A threonine in a surface loop marked the site on the target, a SAM-dependent methyltransferase from Bdellovibrio, or possibly one domain of it. The first and third helices of a 79-residue minibinder met over this residue. All structures and binding outcomes described here were computed, not measured.

Target sequence: MQLIFDQLLPGQPVWDFCCDHGILGISAYRSGLFPEVYFVDQVAHIMDQLRARFSEKHFDELSTSRAEFFTSAGEDLDTVLKGNVVIAGVGTHTIFKILNSLHQKDLLQAQRVILCPQNYEDKLIGFLSEIPNFQYEFCNEHYEFVERGRARKLLILHKKSVMESV

Starting binder: MKISASELLRRLLEPAYRAADRLAEDPERAERYAQRLAEAVREELADDPELGDRAAERLYEIVMRLVALVARRQRRRRQ

Backbone model:
């Protein structure tokens, strides 16, 4: 969780997809480093619990961020996504489905996309490389770590320059 | 005072987010900027000095954290 937080571009929105009860998004919200935080998960009960936390007395005293909640499958979103997109805690197939759908709808306009697939990390890189006109490239830095005896990888994508970066 | 402390902080932070890259290049300028914003918060919330102090300290902390994170990222890119 802290490793993902450290990769977020401050001063821009954060989109927390398939959130783990919103732990990352809540940390971003409370930090004050991000003007908006968006929570996306298709499970209504989870989203209702998350909304309830934001309604608790004193939860947002001196809050500097705004929070918004989308009870939706990530691939079904119909709004433009800017800033940071985080998809963690789900498999490679789900990540690809979300990103491919958002790309095809011209909605994926975030400056940074941070991915932590639960499995098949090698396949995800391949799948993303095959998306036509995909506007992202992998950062020179990537993070490998061990979680519960398993090698895990944090994939960081950065948006290519529109004016043909040199 | 007509707006909440939170709304005041959000309004003052908006330009800081846009200036973060520039502020990260000059730590002394960043600190002066954060102090000016903290002073503005205390002045605006003068009717409630305890709240004003807490809000001013919160704003200063956020700006300095923002600058430090941006500076760290800029340094990493150069390596």
């Amino acid at each position: 969780m802290q490793l993902i937080f450290d990769q977020l571009l401050p001063g821009q929105p954060v989109w927390d997809f398939c959130c783990d009860h919103g732990i990352l998004g809540i940390s971003a919200y409370r930090s004050g480093l991000f003007p908006e935080v968006y929570f996306v998960d298709q499970v209504a009960h989870i989203m209702d619990q998350l909304r309830a936390r934001f309604s608790e007395k004193h939860f947002d005293e001196l809050s500097t961020s705004r929070a918004e909640f989308f009870t939706s499958a990530g691939e079904d979103l119909d709004t433009v996504l800017k800033g940071n997109v985080v998809i963690a805690g789900v498999g490679t197939h789900t990540i690809f489905k979300i990103l491919n759908s958002l790309h095809q709808k011209d909605l994926l306009q975030a400056q940074r996309v941070i991915l932590c697939p639960q499995n098949y990390e090698d396949k995800l890189i391949g799948f993303l490389s095959e998306i036509p006109n995909f506007q992202y490239e992998f950062c020179n830095e990537h993070y490998e770590f061990v979680e519960r005896g398993r090698a895990r990888k944090l994939l960081i994508l950065h948006k290519k320059s529109v004016m043909e970066s040199v | 005072m007509k707006i909440s402390a939170s709304e005041l902080l959000r309004r003052l932070l908006e330009p800081a987010y846009r200036a973060a890259d520039r502020l990260a290049e000059d730590p002394e300028r960043a600190e002066r900027y954060a102090q000016r914003l903290a002073e503005a918060v205390r002045e605006e919330l003068a009717d409630d000095p305890e709240l004003g102090d807490r809000a001013a300290e919160r704003l200063y902390e956020i700006v300095m954290r923002l600058v430090a994170l941006v500076a760290r990222r800029q340094r990493r890119r150069r390596q």

The threonine was T64. The binder's first helix ran from the target's L62 and S63 toward P35, while its third continued past L33 to P10 and L9. Each round was compared with the parent sequence, the best design up to then.

The first round tried S6V+R58L. The binder's S6 had touched the target's L62 and hydrogen-bonded to the backbone of L62 and S63, while its R58 had bonded to the backbone of R30. The calculation strongly disfavored the pair and could not place the binder reliably. Neither new side chain can form hydrogen bonds, a plausible cause, though their separate effects were unknown.

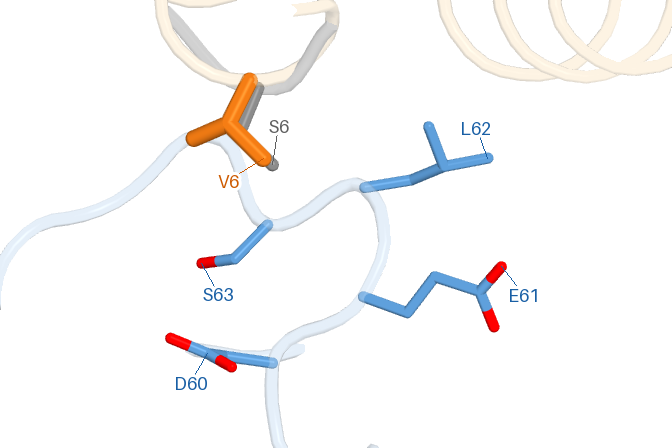
S6V near the target's L62 and S63, overlaid on the parent's pose, with the old side chain gray, the new one orange and target residues blue. The close-ups each come from a single predicted structure, whose polar contacts are dashed; the text follows the consensus of the predictions, so the two can differ.

R73L+R76A replaced two third-helix arginines. R73 had rested against the target's L9, and R76 had no lasting contact. This variant was favored and became the parent sequence. L73 reached the target's P10 as well as L9, while A76 remained free. Leucine may have suited that nonpolar patch better, or removing positive charge near the target's R112 may have helped.

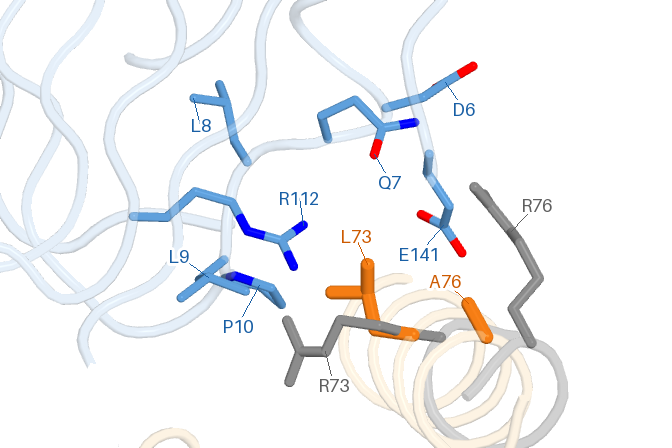
R73L+R76A with the target's L9, P10 and R112.

In L13V+R54N, the binder gave up a leucine that lay against the target's T64 and an arginine that formed a salt bridge with E61. The calculation came out heavily against it. With no dependable model of the complex, either shorter reach toward T64 or the lost charge pair could have been responsible.

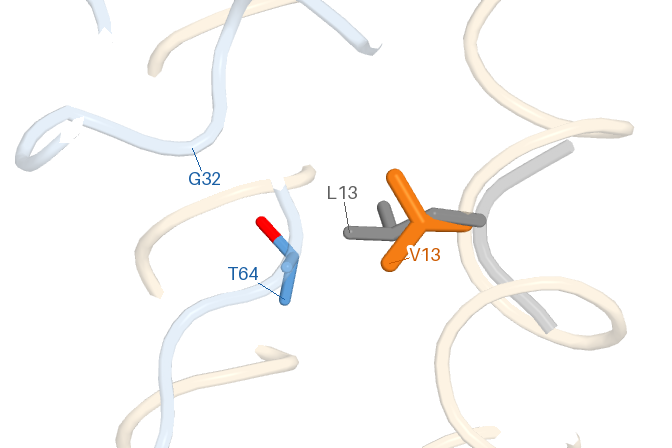
L13V beside the target's G32 and T64, overlaid on the parent's pose.

L73E+A76I revisited the leucine on the target's L9 and P10 and the alanine that lacked a partner. The calculation favored it, so both changes were carried forward. E73 stayed against L9 and formed a salt bridge with the target's R112, while I76 had no steady contact. The charge pair was a likely contributor, although other contacts shifted too, with the binder's V70 now meeting P10.

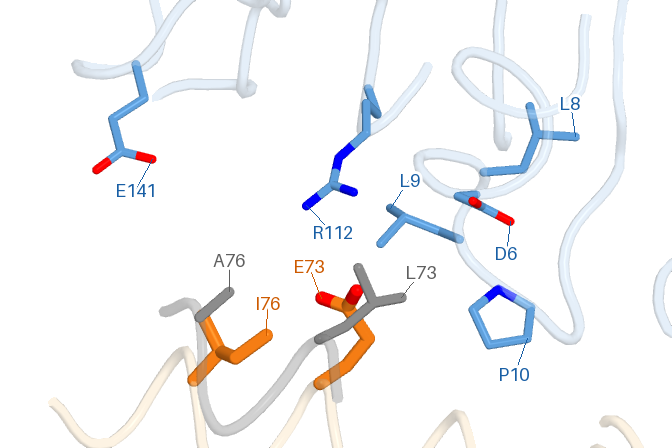
L73E+A76I with the target's L9, P10 and R112.

Next came L69H+E73L. The binder's L69 had touched the target's P10 and L33, and E73 had held the contacts with L9 and R112. Favored by the calculation, this became the new parent sequence. H69 kept the old contacts, added the target's F5 and D6, and hydrogen-bonded to the backbone of L8. L73 now lay against Q7, and the binder's R65 gained a bond to the backbone of S31. Histidine combines a flat ring with polar nitrogens, which probably suited this mix of nonpolar side chains and exposed backbone well enough to outweigh the lost salt bridge.

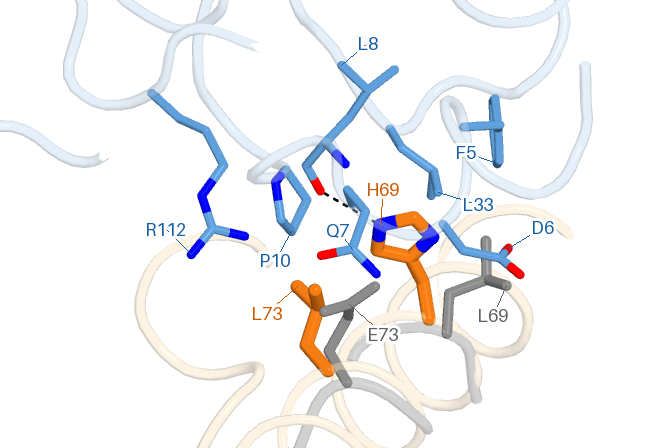
L69H+E73L with the target's F5, D6, Q7, L8, P10 and L33, the old binder overlaid on the new pose.

L13A+I62Y altered two binder residues that touched the target's T64, with I62 also covering G32. The result was disfavored. A13 still met T64, and Y62 added contact with S31 and a bond to the backbone of the target's L62. However, the binder's R10 and R58 lost their backbone bonds to S63 and R30. Trading bulk between the helices may have disturbed their seating.

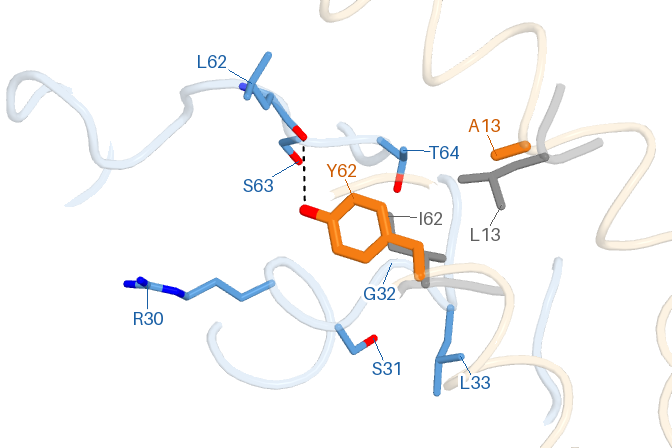
I62Y+L13A around the target's S31, G32, L62 and T64.

I62T+I76N made two isoleucines polar, one on the target's G32 and T64, the other by now against E141. The calculation was indifferent, and the parent sequence stayed. T62 kept only G32, N76 hydrogen-bonded to the target's Y143, and the binder's R58 swapped its R30 bond for a salt bridge with D60. Gains and losses may have balanced.

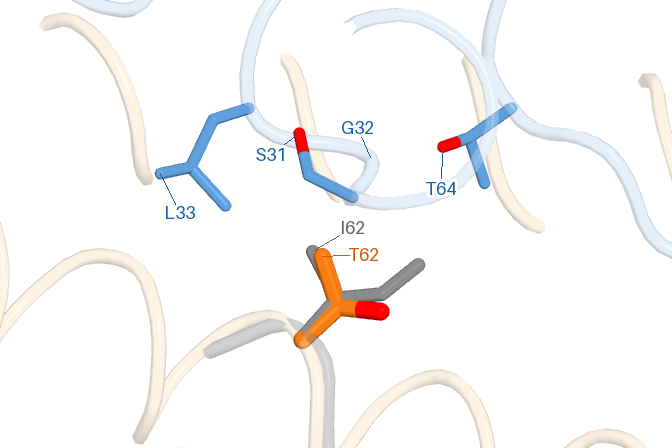
I62T beside the target's G32 and T64.

A5T+L66Q changed an alanine that grazed the target's L62 and a leucine seated on P10 and L33. It was strongly disfavored. T5 remained marginal, Q66 only brushed P10, G11 and L33, and the binder's R10 lost its bond to the S63 backbone. Placing a polar amide on a nonpolar patch was the likelier cause, though it was not tested alone.

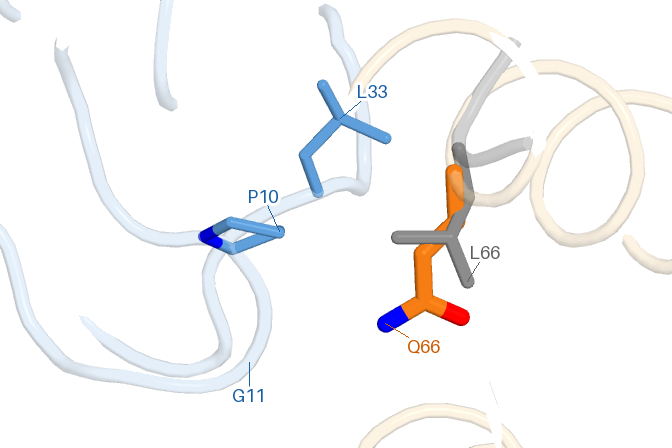
L66Q with the target's P10, G11 and L33.

S6V+L13A combined removal of the hydroxyl bonded to the target's S63 backbone with shortening of the leucine on T64. The calculation disfavored this pairing. A13 kept its contact, but V6 only skimmed L62 and S63. The binder's R10 moved its backbone bond from S63 to S65, its L9 left T64 for L62, and its R54 let go of E61. The first helix seemed to have slipped along the loop.

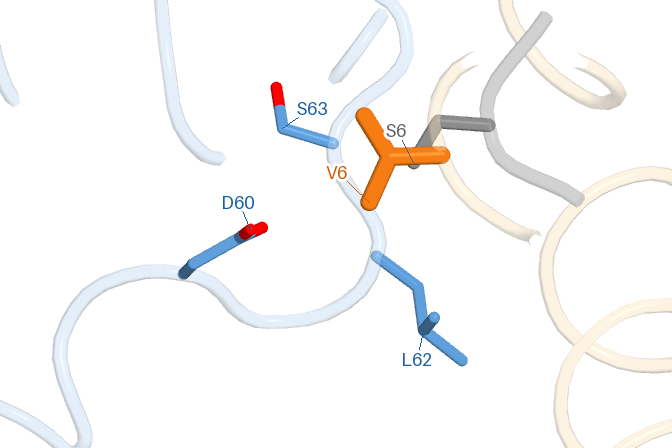
S6V near the target's D60, L62 and S63.

Y17F+R54W involved a tyrosine that covered the target's G11, L33 and P35 and bonded to the G32 backbone, along with the arginine paired with E61. Neither favored nor disfavored, it was not kept. F17 retained the ring contacts without the bond, and W54 lay against the target's E61 and L62. Both polar interactions thus appeared dispensable here, which cast more suspicion on L13V in the third round.

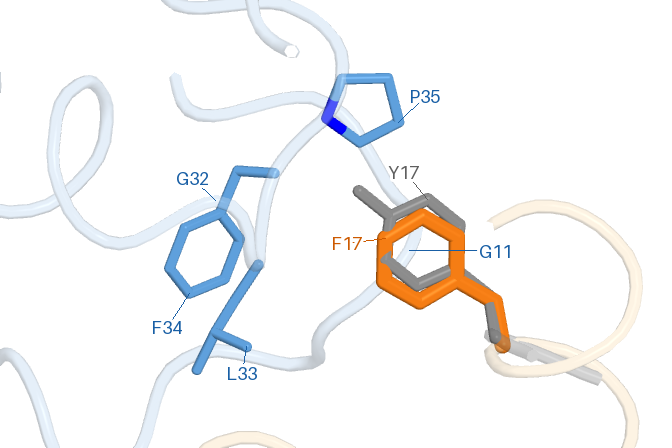
Y17F with the target's G11, G32, L33 and P35.

R72N+I76Y replaced an arginine salt-bridged to the target's D6 and the isoleucine on E141. The prediction stayed about level. N72 made only glancing contact with D6, while Y76 met the target's Q7 and Y143. Either this edge of the interface mattered little or the new ring made up for the lost bridge.

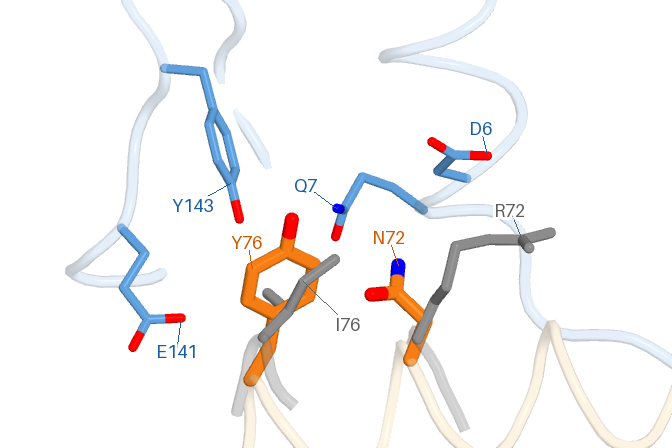
I76Y+R72N with the target's D6, Q7, E141 and Y143.

R54K+R58N changed the arginines that engaged the target's E61 and the backbone of R30. It made no appreciable difference to the calculation. K54 formed no salt bridge and merely grazed the target's L62, while N58 bonded to that residue's backbone. Position 58 could apparently switch backbone partners at little cost.

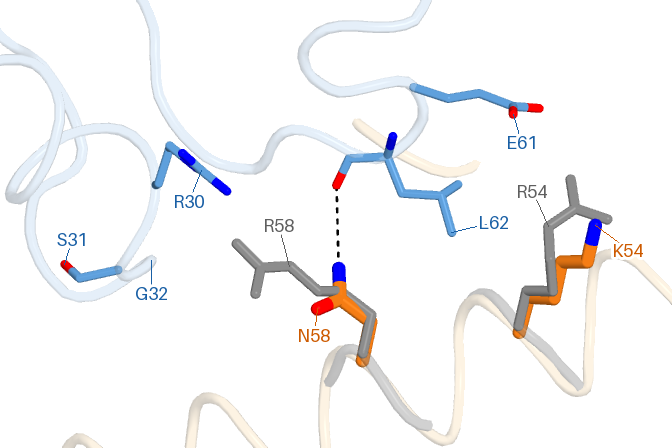
R58N+R54K with the target's R30, E61 and L62.

In L9F+A55S, the binder's L9 had touched the target's T64, and its A55 had touched L62. The calculation disfavored the variant. F9 still met T64, S55 was hardly in contact with L62, and the binder's R10 again lost its S63 backbone bond. The larger ring may have crowded the loop, or serine may have been a poorer neighbor for leucine.

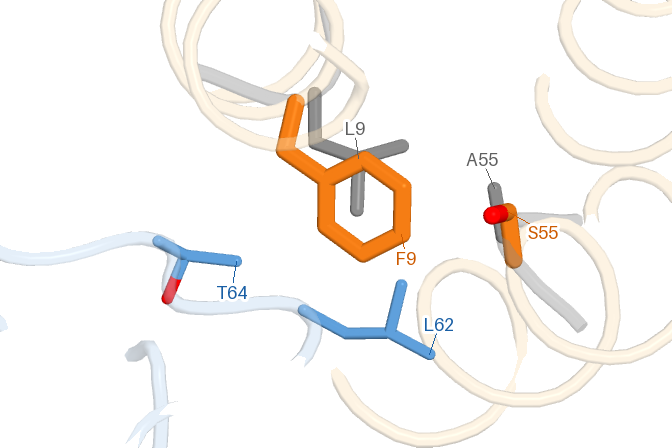
L9F+A55S beside the target's L62 and T64.

R58Y+I76L returned to the arginine bonded to the target's R30 backbone and the isoleucine on E141. The outcome was essentially neutral. Y58 preserved the bond and added contact with the target's L62, while L76 only brushed Q7, E141 and Y143. Both tolerated replacements at 58 could hydrogen-bond, unlike the leucine of the first round, suggesting that this ability mattered more than charge.

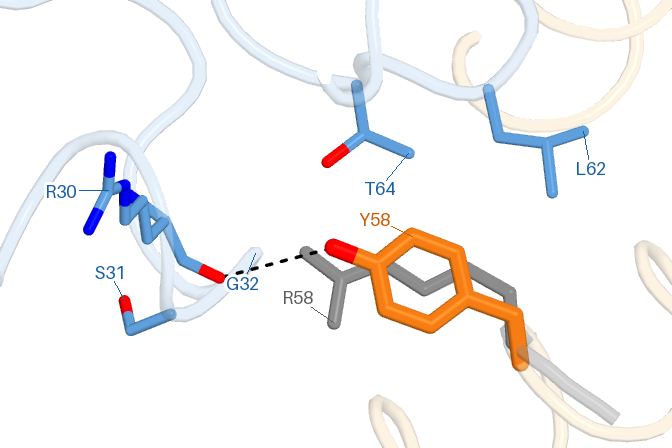
R58Y with the target's R30 and L62.

Y17F+H69F put phenylalanine in place of the rings bonded to the target's backbone at G32 and L8. This was disfavored by the calculation. Both new rings kept their neighbors but lost the bonds. The binder's L73 also left Q7, while its R72 gained a bond to the D6 backbone. Since Y17F had been tolerated alongside R54W, the histidine's bond was probably the costlier loss.

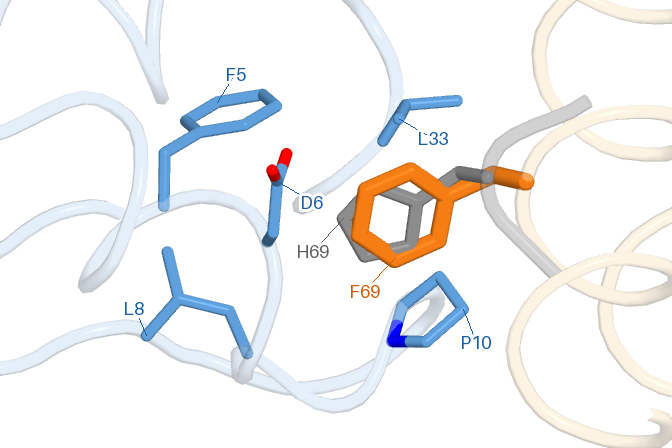
H69F with the target's F5, D6, L8, P10 and L33.

The best design overall came from the fifth round and differed from the start by L69H+R73L+R76I. The calculation strongly favored it over the starting binder and modelled its interface with confidence.

Final binder: MKISASELLRRLLEPAYRAADRLAEDPERAERYAQRLAEAVREELADDPELGDRAAERLYEIVMRLVAHVARLQRIRRQ

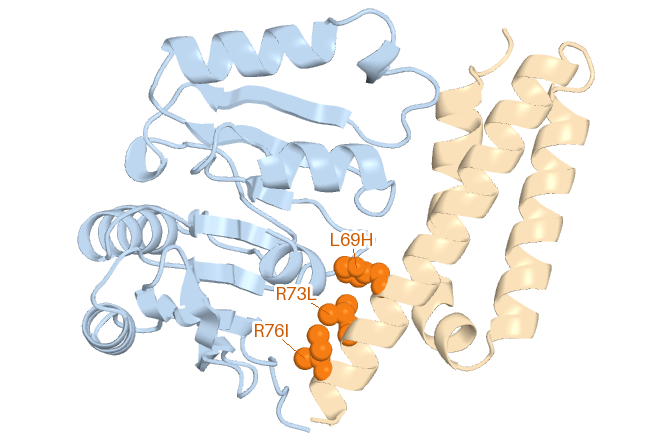
The final complex, with the target pale blue, the binder pale orange and side chains that differ from the start as orange spheres.

The predictions favored a binder that combined nonpolar cover with hydrogen bonds to the target's exposed backbone, although paired changes left each position's share an inference. Around the target's P10 and L33, that meant leucine at binder position 66 and, at 69, a histidine able to bond to the L8 backbone. An aromatic ring at 17 covered G11, L33 and P35. Along the S63 and T64 loop, the preferred arrangement had leucines at binder positions 9 and 13, with S6 and R10 bonded to the S63 backbone. Every variant modelled as losing that R10 backbone bond was disfavored.

There was more freedom at binder positions 54, 72 and 76, and at 58 among side chains able to hydrogen-bond. Position 62 accepted threonine as well as isoleucine, and leucine and glutamate each appeared at 73 in favored designs. On these predictions, the changes to avoid were a polar residue at 66, a ring unable to hydrogen-bond at 69, valine at 6, a smaller side chain at 13, and possibly large aromatics at 9 or 62.